# Designing a minibinder against an SRPBCC family protein

The target is an SRPBCC family protein from Actinomycetota, or possibly one domain of it: MHTFTTGRAETRSISIAAPPEAVLGVVADGGRLPEWAPAFARAARRDGDGWLVDGGAAEFRIRLRVARELGTVDILRPADPPSGAFLRVLPNEQGSELLFTLLFPGATPEEAVAGQMATVETELEAVRALSEAAAGAWGRLRSPRAPG

The starting binder: IFLYTDDPKENAAMALSEIEAIAEGRAGLPSGEEKRRLYRSVAETFREAVEEAESEEELEELLELHDRFFAAIMANGDEEEAARILEEMRRRR

The predicted pose of the binder on its target:
């Protein structure tokens, strides 16, 4: 008899001093993967309804499943079941909270999970930096008193 | 980002891409314990791929990728860690 089982899920989050649209401008664009996930993508180019990712030692296709009004971005690899990185952008007062979930097979060694989640944390920090820079630039263009 | 698959060779190549990104300066090198965890994670993906290799050609491809993994660790200045990984993989093989 087959039962419903789960692998292991790990989630990290980061608070970002930028509106959700600025965060989505970074994470919902597959062509920007090399800017914040350089360990995953040396380059990325559109390929039909998806993206072709050049990681250096590996080249593979992904698809982004985006619902901007819900703040959701799924970075999916074709598989059965689908493999993915799952991003959620929440409003947090005047800024955003970005959640990032990876799923691992249940037998994945603890060291392997820890290593991948350390990379996720650096990727989140890069998204924050890009998002906040974009928000700052936008504010300077609209405000005659923008910091100089 | 690591998009796990059911193909150990693809997983090993993806893991190697991360180490090479660091060695090439495209990504930051983790410190101390996090760095060792990362190297061991990659070594484990190679062990699984070698165990599941189905041909001499596939094994030769994996050995070439493994040589690149070793070279990347050396480029990061981690000769001692590279030696430990190589010894452990030989014992388990």
């Amino acid at each position: 008899m087959h039962t419903f089982t789960t692998g292991r899920a790990e989630t990290r989050s980061i608070s970002i001093a930028a509106p959700p649209e600025a965060v989505l401008g970074v994470v919902a664009d597959g062509g920007r993967l090399p800017e914040w996930a350089p360990a995953f993508a040396r380059a990325a180019r559109r390929d039909g309804d998806g993206w072709l990712v050049d990681g250096g030692a590996a080249e593979f296709r992904i698809r982004l499943r985006v619902a901007r009004e819900l703040g959701t971005v799924d970075i999916l690899r074709p598989a059965d079941p689908p493999s993915g990185a799952f991003l959620r952008v929440l409003p947090n007062e005047q800024g955003s909270e970005l959640l990032f979930t990876l799923l691992f097979p249940g037998a994945t060694p603890e060291e392997a999970v820890a290593g991948q989640m350390a990379t996720v944390e650096t990727e989140l920090e890069a998204v924050r930096a890009l998002s906040e820079a974009a928000a700052g630039a936008w504010g300077r263009l609209r405000s005659p008193r923008a910091p100089g | 980002i690591f998009l796990y698959t059911d193909d150990p060779k693809e997983n090993a190549a993806m893991a190697l891409s991360e180490i090479e990104a660091i060695a090439e300066g495209r990504a930051g090198l983790p410190s101390g314990e996090e760095k060792r965890r990362l190297y061991r994670s990659v070594a484990e993906t190679f062990r699984e791929a070698v165990e599941e290799a189905e041909s001499e050609e596939e094994l030769e491809e994996l050995l070439e990728l493994h040589d690149r993994f070793f070279a990347a660790i050396m480029a990061n200045g981690d000769e001692e860690e590279a030696a430990r990984i190589l010894e452990e993989m030989r014992r388990r093989r």

Every structure and outcome here is predicted, and none comes from measurement.

1. The starting binder, our first template, receives Y4R, R26K and A27L. Its Tyr4 contacts target Ser83 and Pro105, Arg26 meets target Pro38 and Arg42, and Ala27 touches target Ala39. Is predicted binding stronger or weaker? Much weaker. The variant cannot be placed reliably, and no single swap can be blamed.

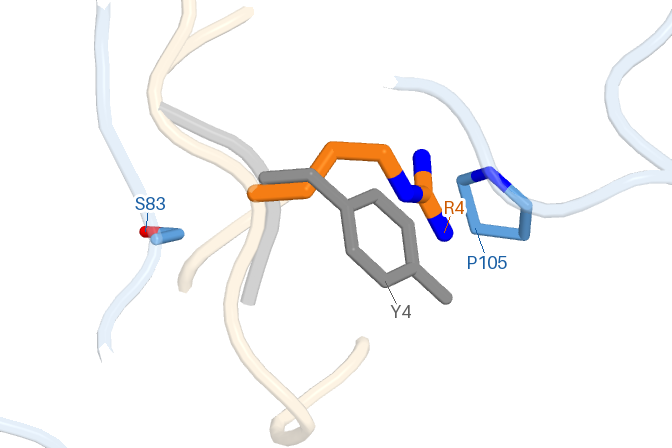
Y4R beside target Ser83 and Pro105, with the old side chain gray, the new one orange and target residues blue. Each close-up shows one of several predicted models, with close polar atoms joined by dashes; the description keeps to bonds found in a majority of the models.

2. A13F enlarges a first-helix alanine that grazes target Ala57 and Ala58. Briefly, what does this do to predicted binding? It impairs it. No dependable bound arrangement emerges, perhaps because a ring cannot fit so near the target's loop.

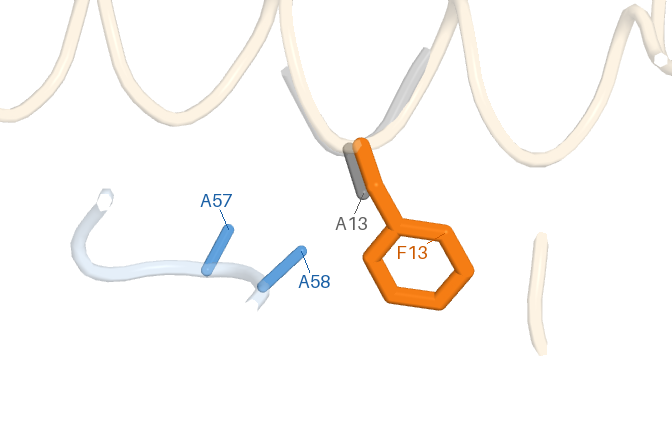
A13F beside target Ala57 and Ala58.

3. I1Y, R26E and R68Y come together. Binder Ile1 nestles among target Trp36, Ala37, Phe40 and Phe100, Arg26 meets target Pro38 and Arg42, and Arg68 brushes target Gly56 and Ala57. What's the likely effect? A large predicted loss in binding. The binder's placement becomes uncertain. Crowding around position 1 is one possible cause.

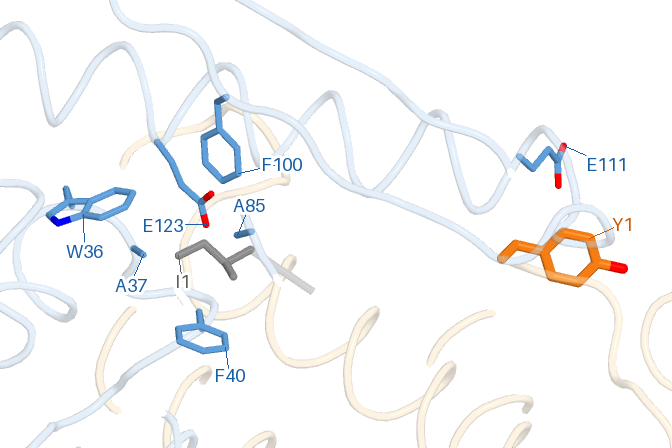
I1Y overlaid on the template's pose, with target Trp36, Phe40, Phe100 and Glu123.

4. L3K replaces a loop leucine resting against target Phe40, Arg77, Gly84 and Ala85. Does it damage the interface? Yes, binding is expected to suffer. No reliable pose appears. Lysine probably brings an unwelcome positive charge to a largely nonpolar patch beside an arginine.

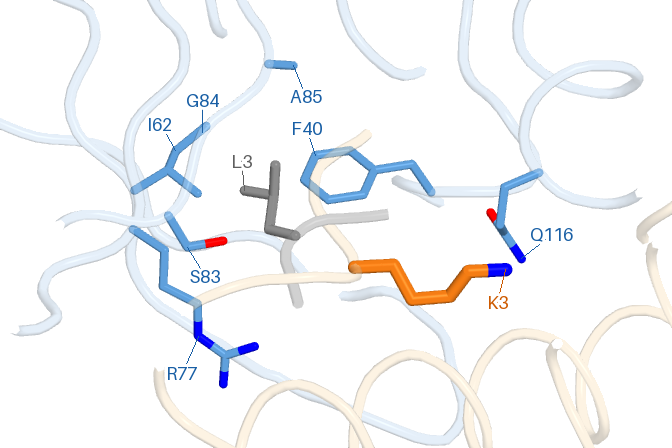
L3K overlaid on the template's pose, with target Phe40, Arg77, Gly84 and Ala85.

5. E18Q neutralises a first-helix glutamate lying against target Ala39. How does the modelled bound state respond? It is greatly stabilised, and this variant becomes the template. Gln18 keeps that contact and hydrogen-bonds to target Gln116, while binder Glu34 reaches target Ala118. A neutral amide may suit this spot because it offers hydrogen bonding without the cost of partly burying a charge.

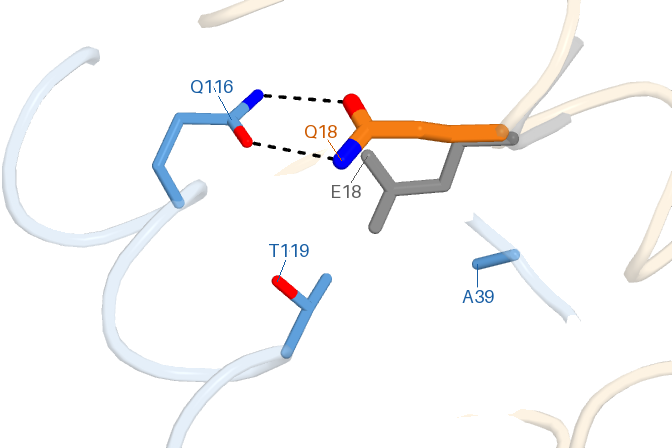
E18Q beside target Ala39, Gln116 and Thr119.

6. I1F puts a ring where isoleucine meets target Trp36, Ala37, Phe40 and Phe100. Is predicted binding an improvement or a regression over the template? A regression. Phe1 adds contacts, including target Ala85 and Leu102, but binder Thr5 and Ala27 lose target Arg77 and Ala39, respectively. Accommodating the ring may disturb the fit elsewhere.

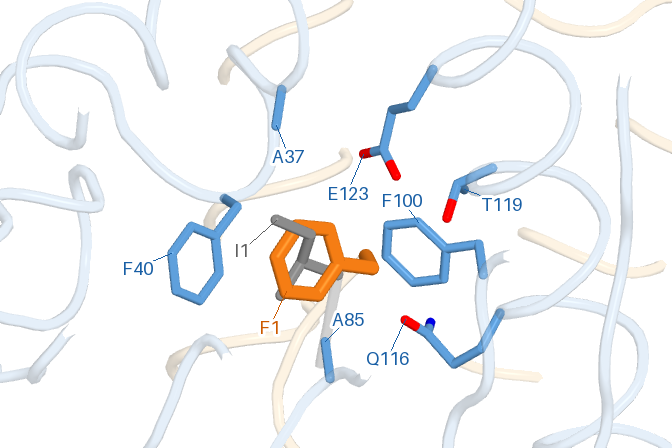
I1F among target Ala37, Phe40, Ala85, Phe100 and Glu123.

7. I1R gives that same nonpolar pocket a charged side chain in place of isoleucine. Stronger or weaker binding? Far weaker, by prediction. The binder shifts, Arg1 retains only target Phe40, and the backbone hydrogen bond to target Glu123 disappears. The pocket probably cannot compensate for stripping water from a charge.

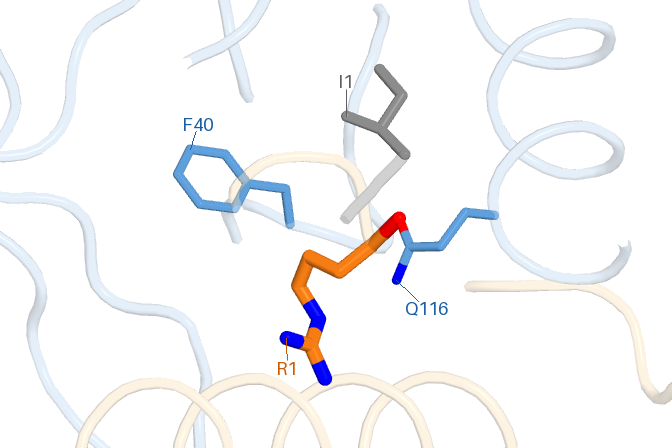
I1R with target Phe40 and Gln116, the template overlaid on the variant's pose.

8. Y4H, E34D and R93N arrive together. In the template, Tyr4 touches target Phe104 and Pro105, Glu34 touches target Ala118 near Glu121, and Arg93 has no lasting partner. What happens to predicted binding? It improves, and all three swaps join the template. His4 keeps target Pro105 and makes a backbone hydrogen bond to target Ser83, while the other two positions keep their contacts unchanged. A smaller ring may seat the loop better, though no swap is tested alone.

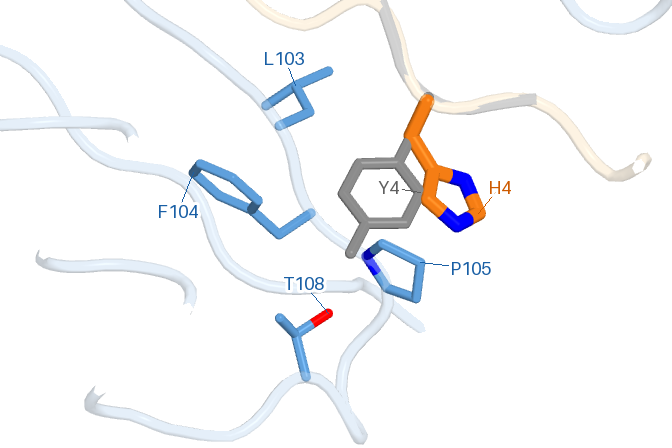
Y4H beside target Leu103, Phe104, Pro105 and Thr108.

9. R37E reverses the charge of a second-helix residue touching target Ala114. What effect would you expect? A predicted loss in binding. The contact survives, so packing does not explain it, but repulsion from nearby target Glu111 might.

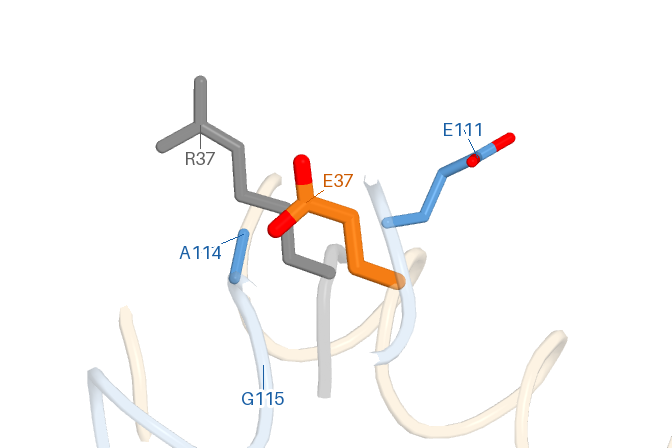
R37E beside target Glu111, Ala114 and Gly115.

10. L16S, Q18E and E44M alter both main contact helices. Binder Leu16 touches target Ala57, Gln18 meets target Ala39 and Gln116, and Glu44 touches target Pro109 and Ala112. Is the interface harmed? Yes, predicted binding suffers badly. Ser16 only grazes its partner, and Met44 loses target Ala112. Glu18 hydrogen-bonds to target Gln116 and Thr119, yet binder Ser41 loses its bonds to target Ala112 and Gln116. The losses apparently outweigh the new bonds.

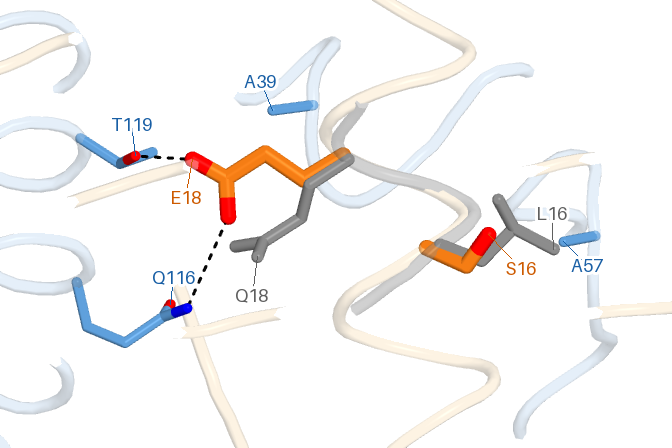
Q18E and L16S with target Ala39, Ala57, Gln116 and Thr119.

11. T5I, Q18Y and R37V replace Thr5 beside target Arg77, Gln18 between target Ala39 and Gln116, and Arg37 beside target Ala114. How would you characterise the modelled bound state? Strongly destabilised. Ile5 and Tyr18 add contacts with target Ala79 and Phe40, respectively, but position 18 loses its hydrogen bond and Val37 disengages. Other second-helix contacts vanish too, suggesting that helix loosens.

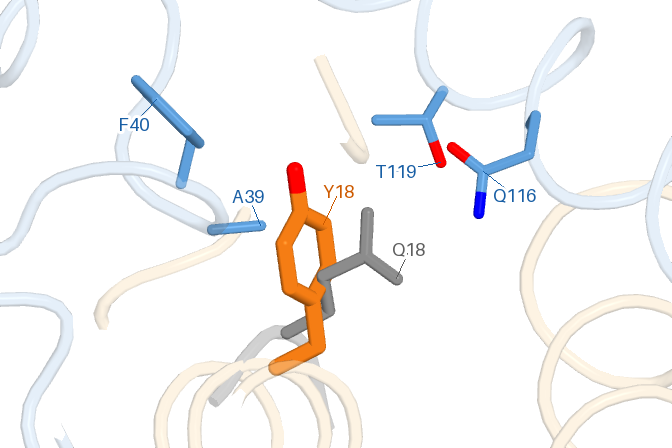
Q18Y beside target Ala39, Phe40, Gln116 and Thr119.

12. R26Y replaces a loop arginine lying against the similarly charged target Arg42. Improvement or regression? A regression in predicted binding. Tyr26 finds no steady partner and the binder sits differently. Arginine's packing may be worth more than its repulsion costs.

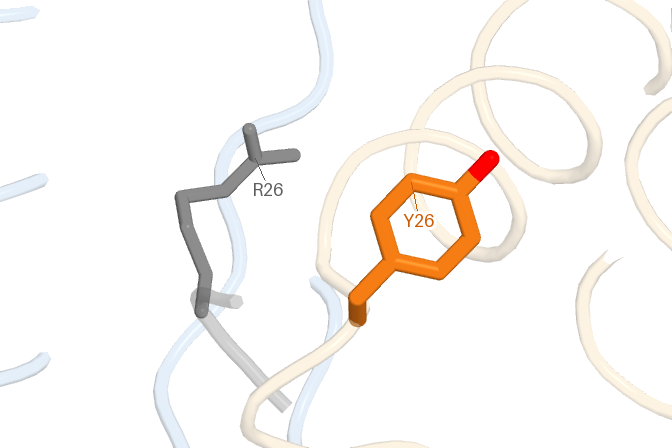
R26Y, with the template overlaid on the variant's pose.

13. Q18Y, now alone, replaces the glutamine that touches target Ala39 and bonds to target Gln116. Which word fits its predicted binding, stronger or weaker? Weaker, by a wide margin. Tyr18 touches target Ala39 and Thr119 without that bond. Binder Ala27 loses its contacts, and Ser41 its bond to target Ala112, so the ring may wedge the surfaces apart.

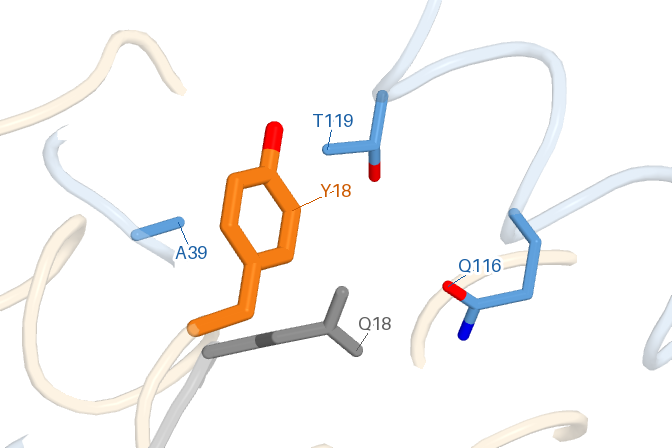
Q18Y beside target Ala39, Gln116 and Thr119.

14. H4F, M14Y and R26F change His4 at target Ser83 and Pro105, Met14 at target Phe60, and Arg26 at target Arg42. In short, what of predicted binding? It is severely impaired. The binder shifts, Phe4 merely brushes target Leu103, and the other new rings find no lasting partners. Binder Ser17 also loses bonds to target Ala57 and Ala58. The rings may not fit together in the original pose.

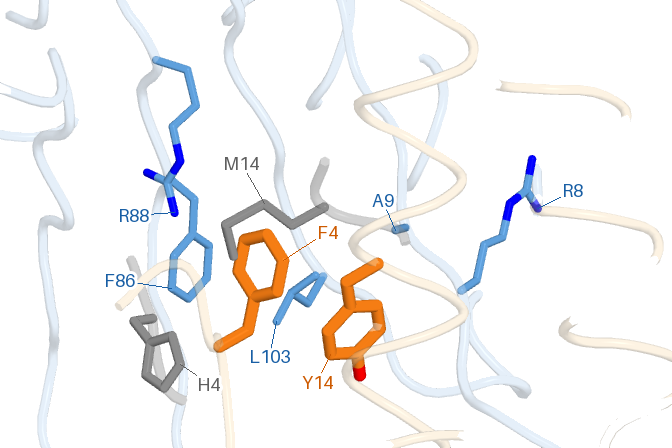
H4F and M14Y with target Arg8, Phe86, Arg88 and Leu103, the template overlaid on the variant's pose.

15. A15G removes a first-helix methyl group that has no steady contact with the target. What's the likely result? A predicted gain in binding, making this the template. Gly15 has no steady contact either, but binder Leu38 now touches target Thr119. Glycine usually costs helix stability, yet here it may let the helices settle differently.

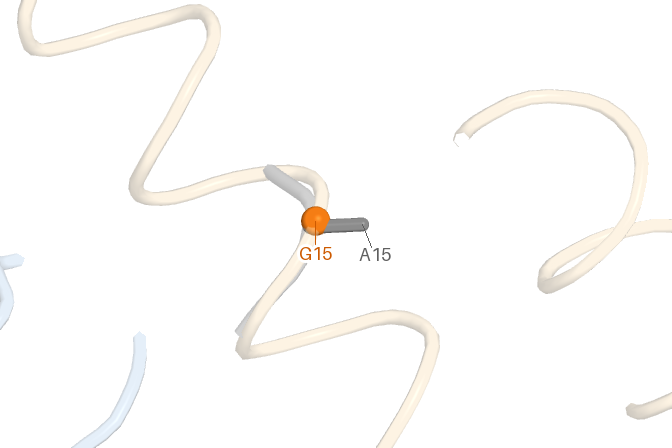
A15G, with no target residue near enough to draw.

16. T5N, A27I and D34L alter Thr5 at target Arg77, Ala27 at target Pro38 and Ala39, and Asp34 at target Ala118. Would they damage the interface? Yes, predicted binding falls sharply. All three keep their partners and new contacts form elsewhere, though binder Ser17 loses its bond to target Ala58. The contacts do not clearly explain so large a drop.

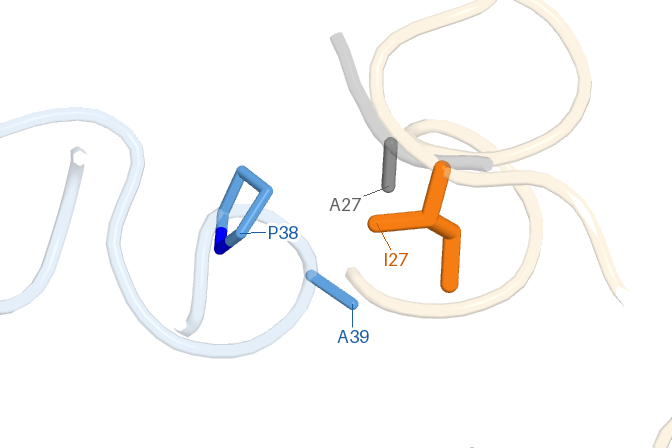
A27I beside target Pro38 and Ala39.

17. E10Y, A13W and R26L replace Glu10, salt-bridged to target Arg77, Ala13 against target Ala58, and Arg26 against target Arg42. What is the impact on the computed bound state? It is greatly destabilised. The binder sits differently, with the new residues meeting target Leu103, Thr6 and Ser13, respectively. Losing the salt bridge and crowding position 13 could both contribute.

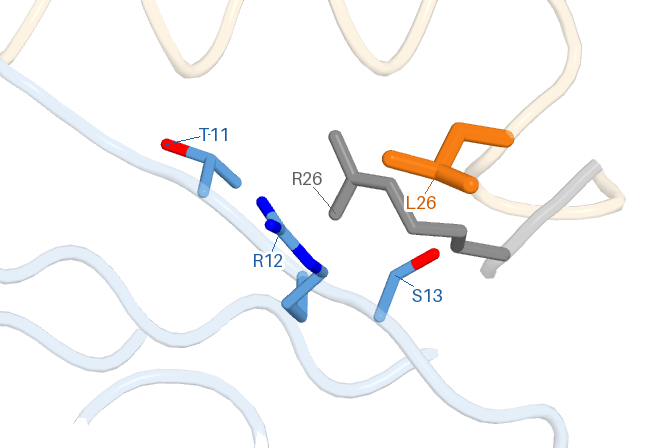
R26L with target Thr11, Arg12 and Ser13, the template overlaid on the variant's pose.

18. Q18K puts a positive charge where glutamine meets target Ala39 and Gln116. Is predicted binding a step up or down from the template? A long step down. Lys18 hydrogen-bonds to target Gln116 and Thr119, but binder Ala21 loses target Ala39 and Ser41 loses its bond to target Ala112. Lysine's charge and length probably cost more than its bonds return.

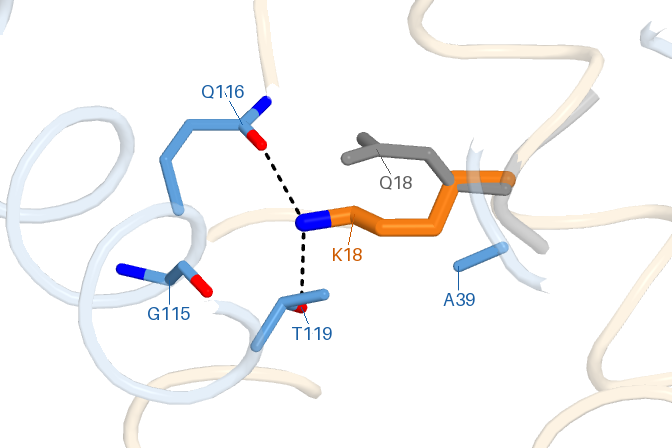
Q18K beside target Ala39, Gly115, Gln116 and Thr119.

The best design comes from trial 15, carries Y4H, A15G, E18Q, E34D and R93N, and is predicted to bind far better than the start: IFLHTDDPKENAAMGLSQIEAIAEGRAGLPSGEDKRRLYRSVAETFREAVEEAESEEELEELLELHDRFFAAIMANGDEEEAARILEEMRRRN

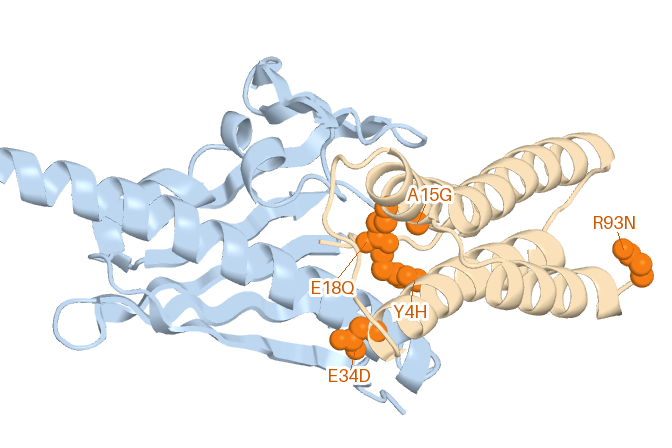
The final complex, with the target pale blue, the binder pale orange and side chains that differ from the start as orange spheres.

What does this target want? The predictions favor aliphatic side chains in the binder's opening loop: Ile1 in the pocket of target Trp36, Phe40 and Phe100, and Leu3 against target Phe40 and Ala85. His4 sits against target Pro105, though its gain is seen only alongside Asp34 and Asn93.

Along the first helix, they favor keeping acidic Glu10 opposite target Arg77, small Ala13, nonpolar Met14 against target Phe60, and Ser17 bonding to the backbone of target Gly55, Ala57 and Ala58. Gly15 appears to help indirectly. The clearest preference is neutral Gln18: glutamate and lysine can also bond to target Gln116, so that bond alone is not enough. Farther along, binder Arg26, Ala27, Arg37 and Ser41 maintain contact with target Arg42, Ala39, Ala114 and Ala112, respectively.

The predictions disfavor positive charge at binder positions 1 and 3, either charge at 18, glutamate at 37, and aromatic rings at 1, 13, 18 and 26, even where a swap adds contacts.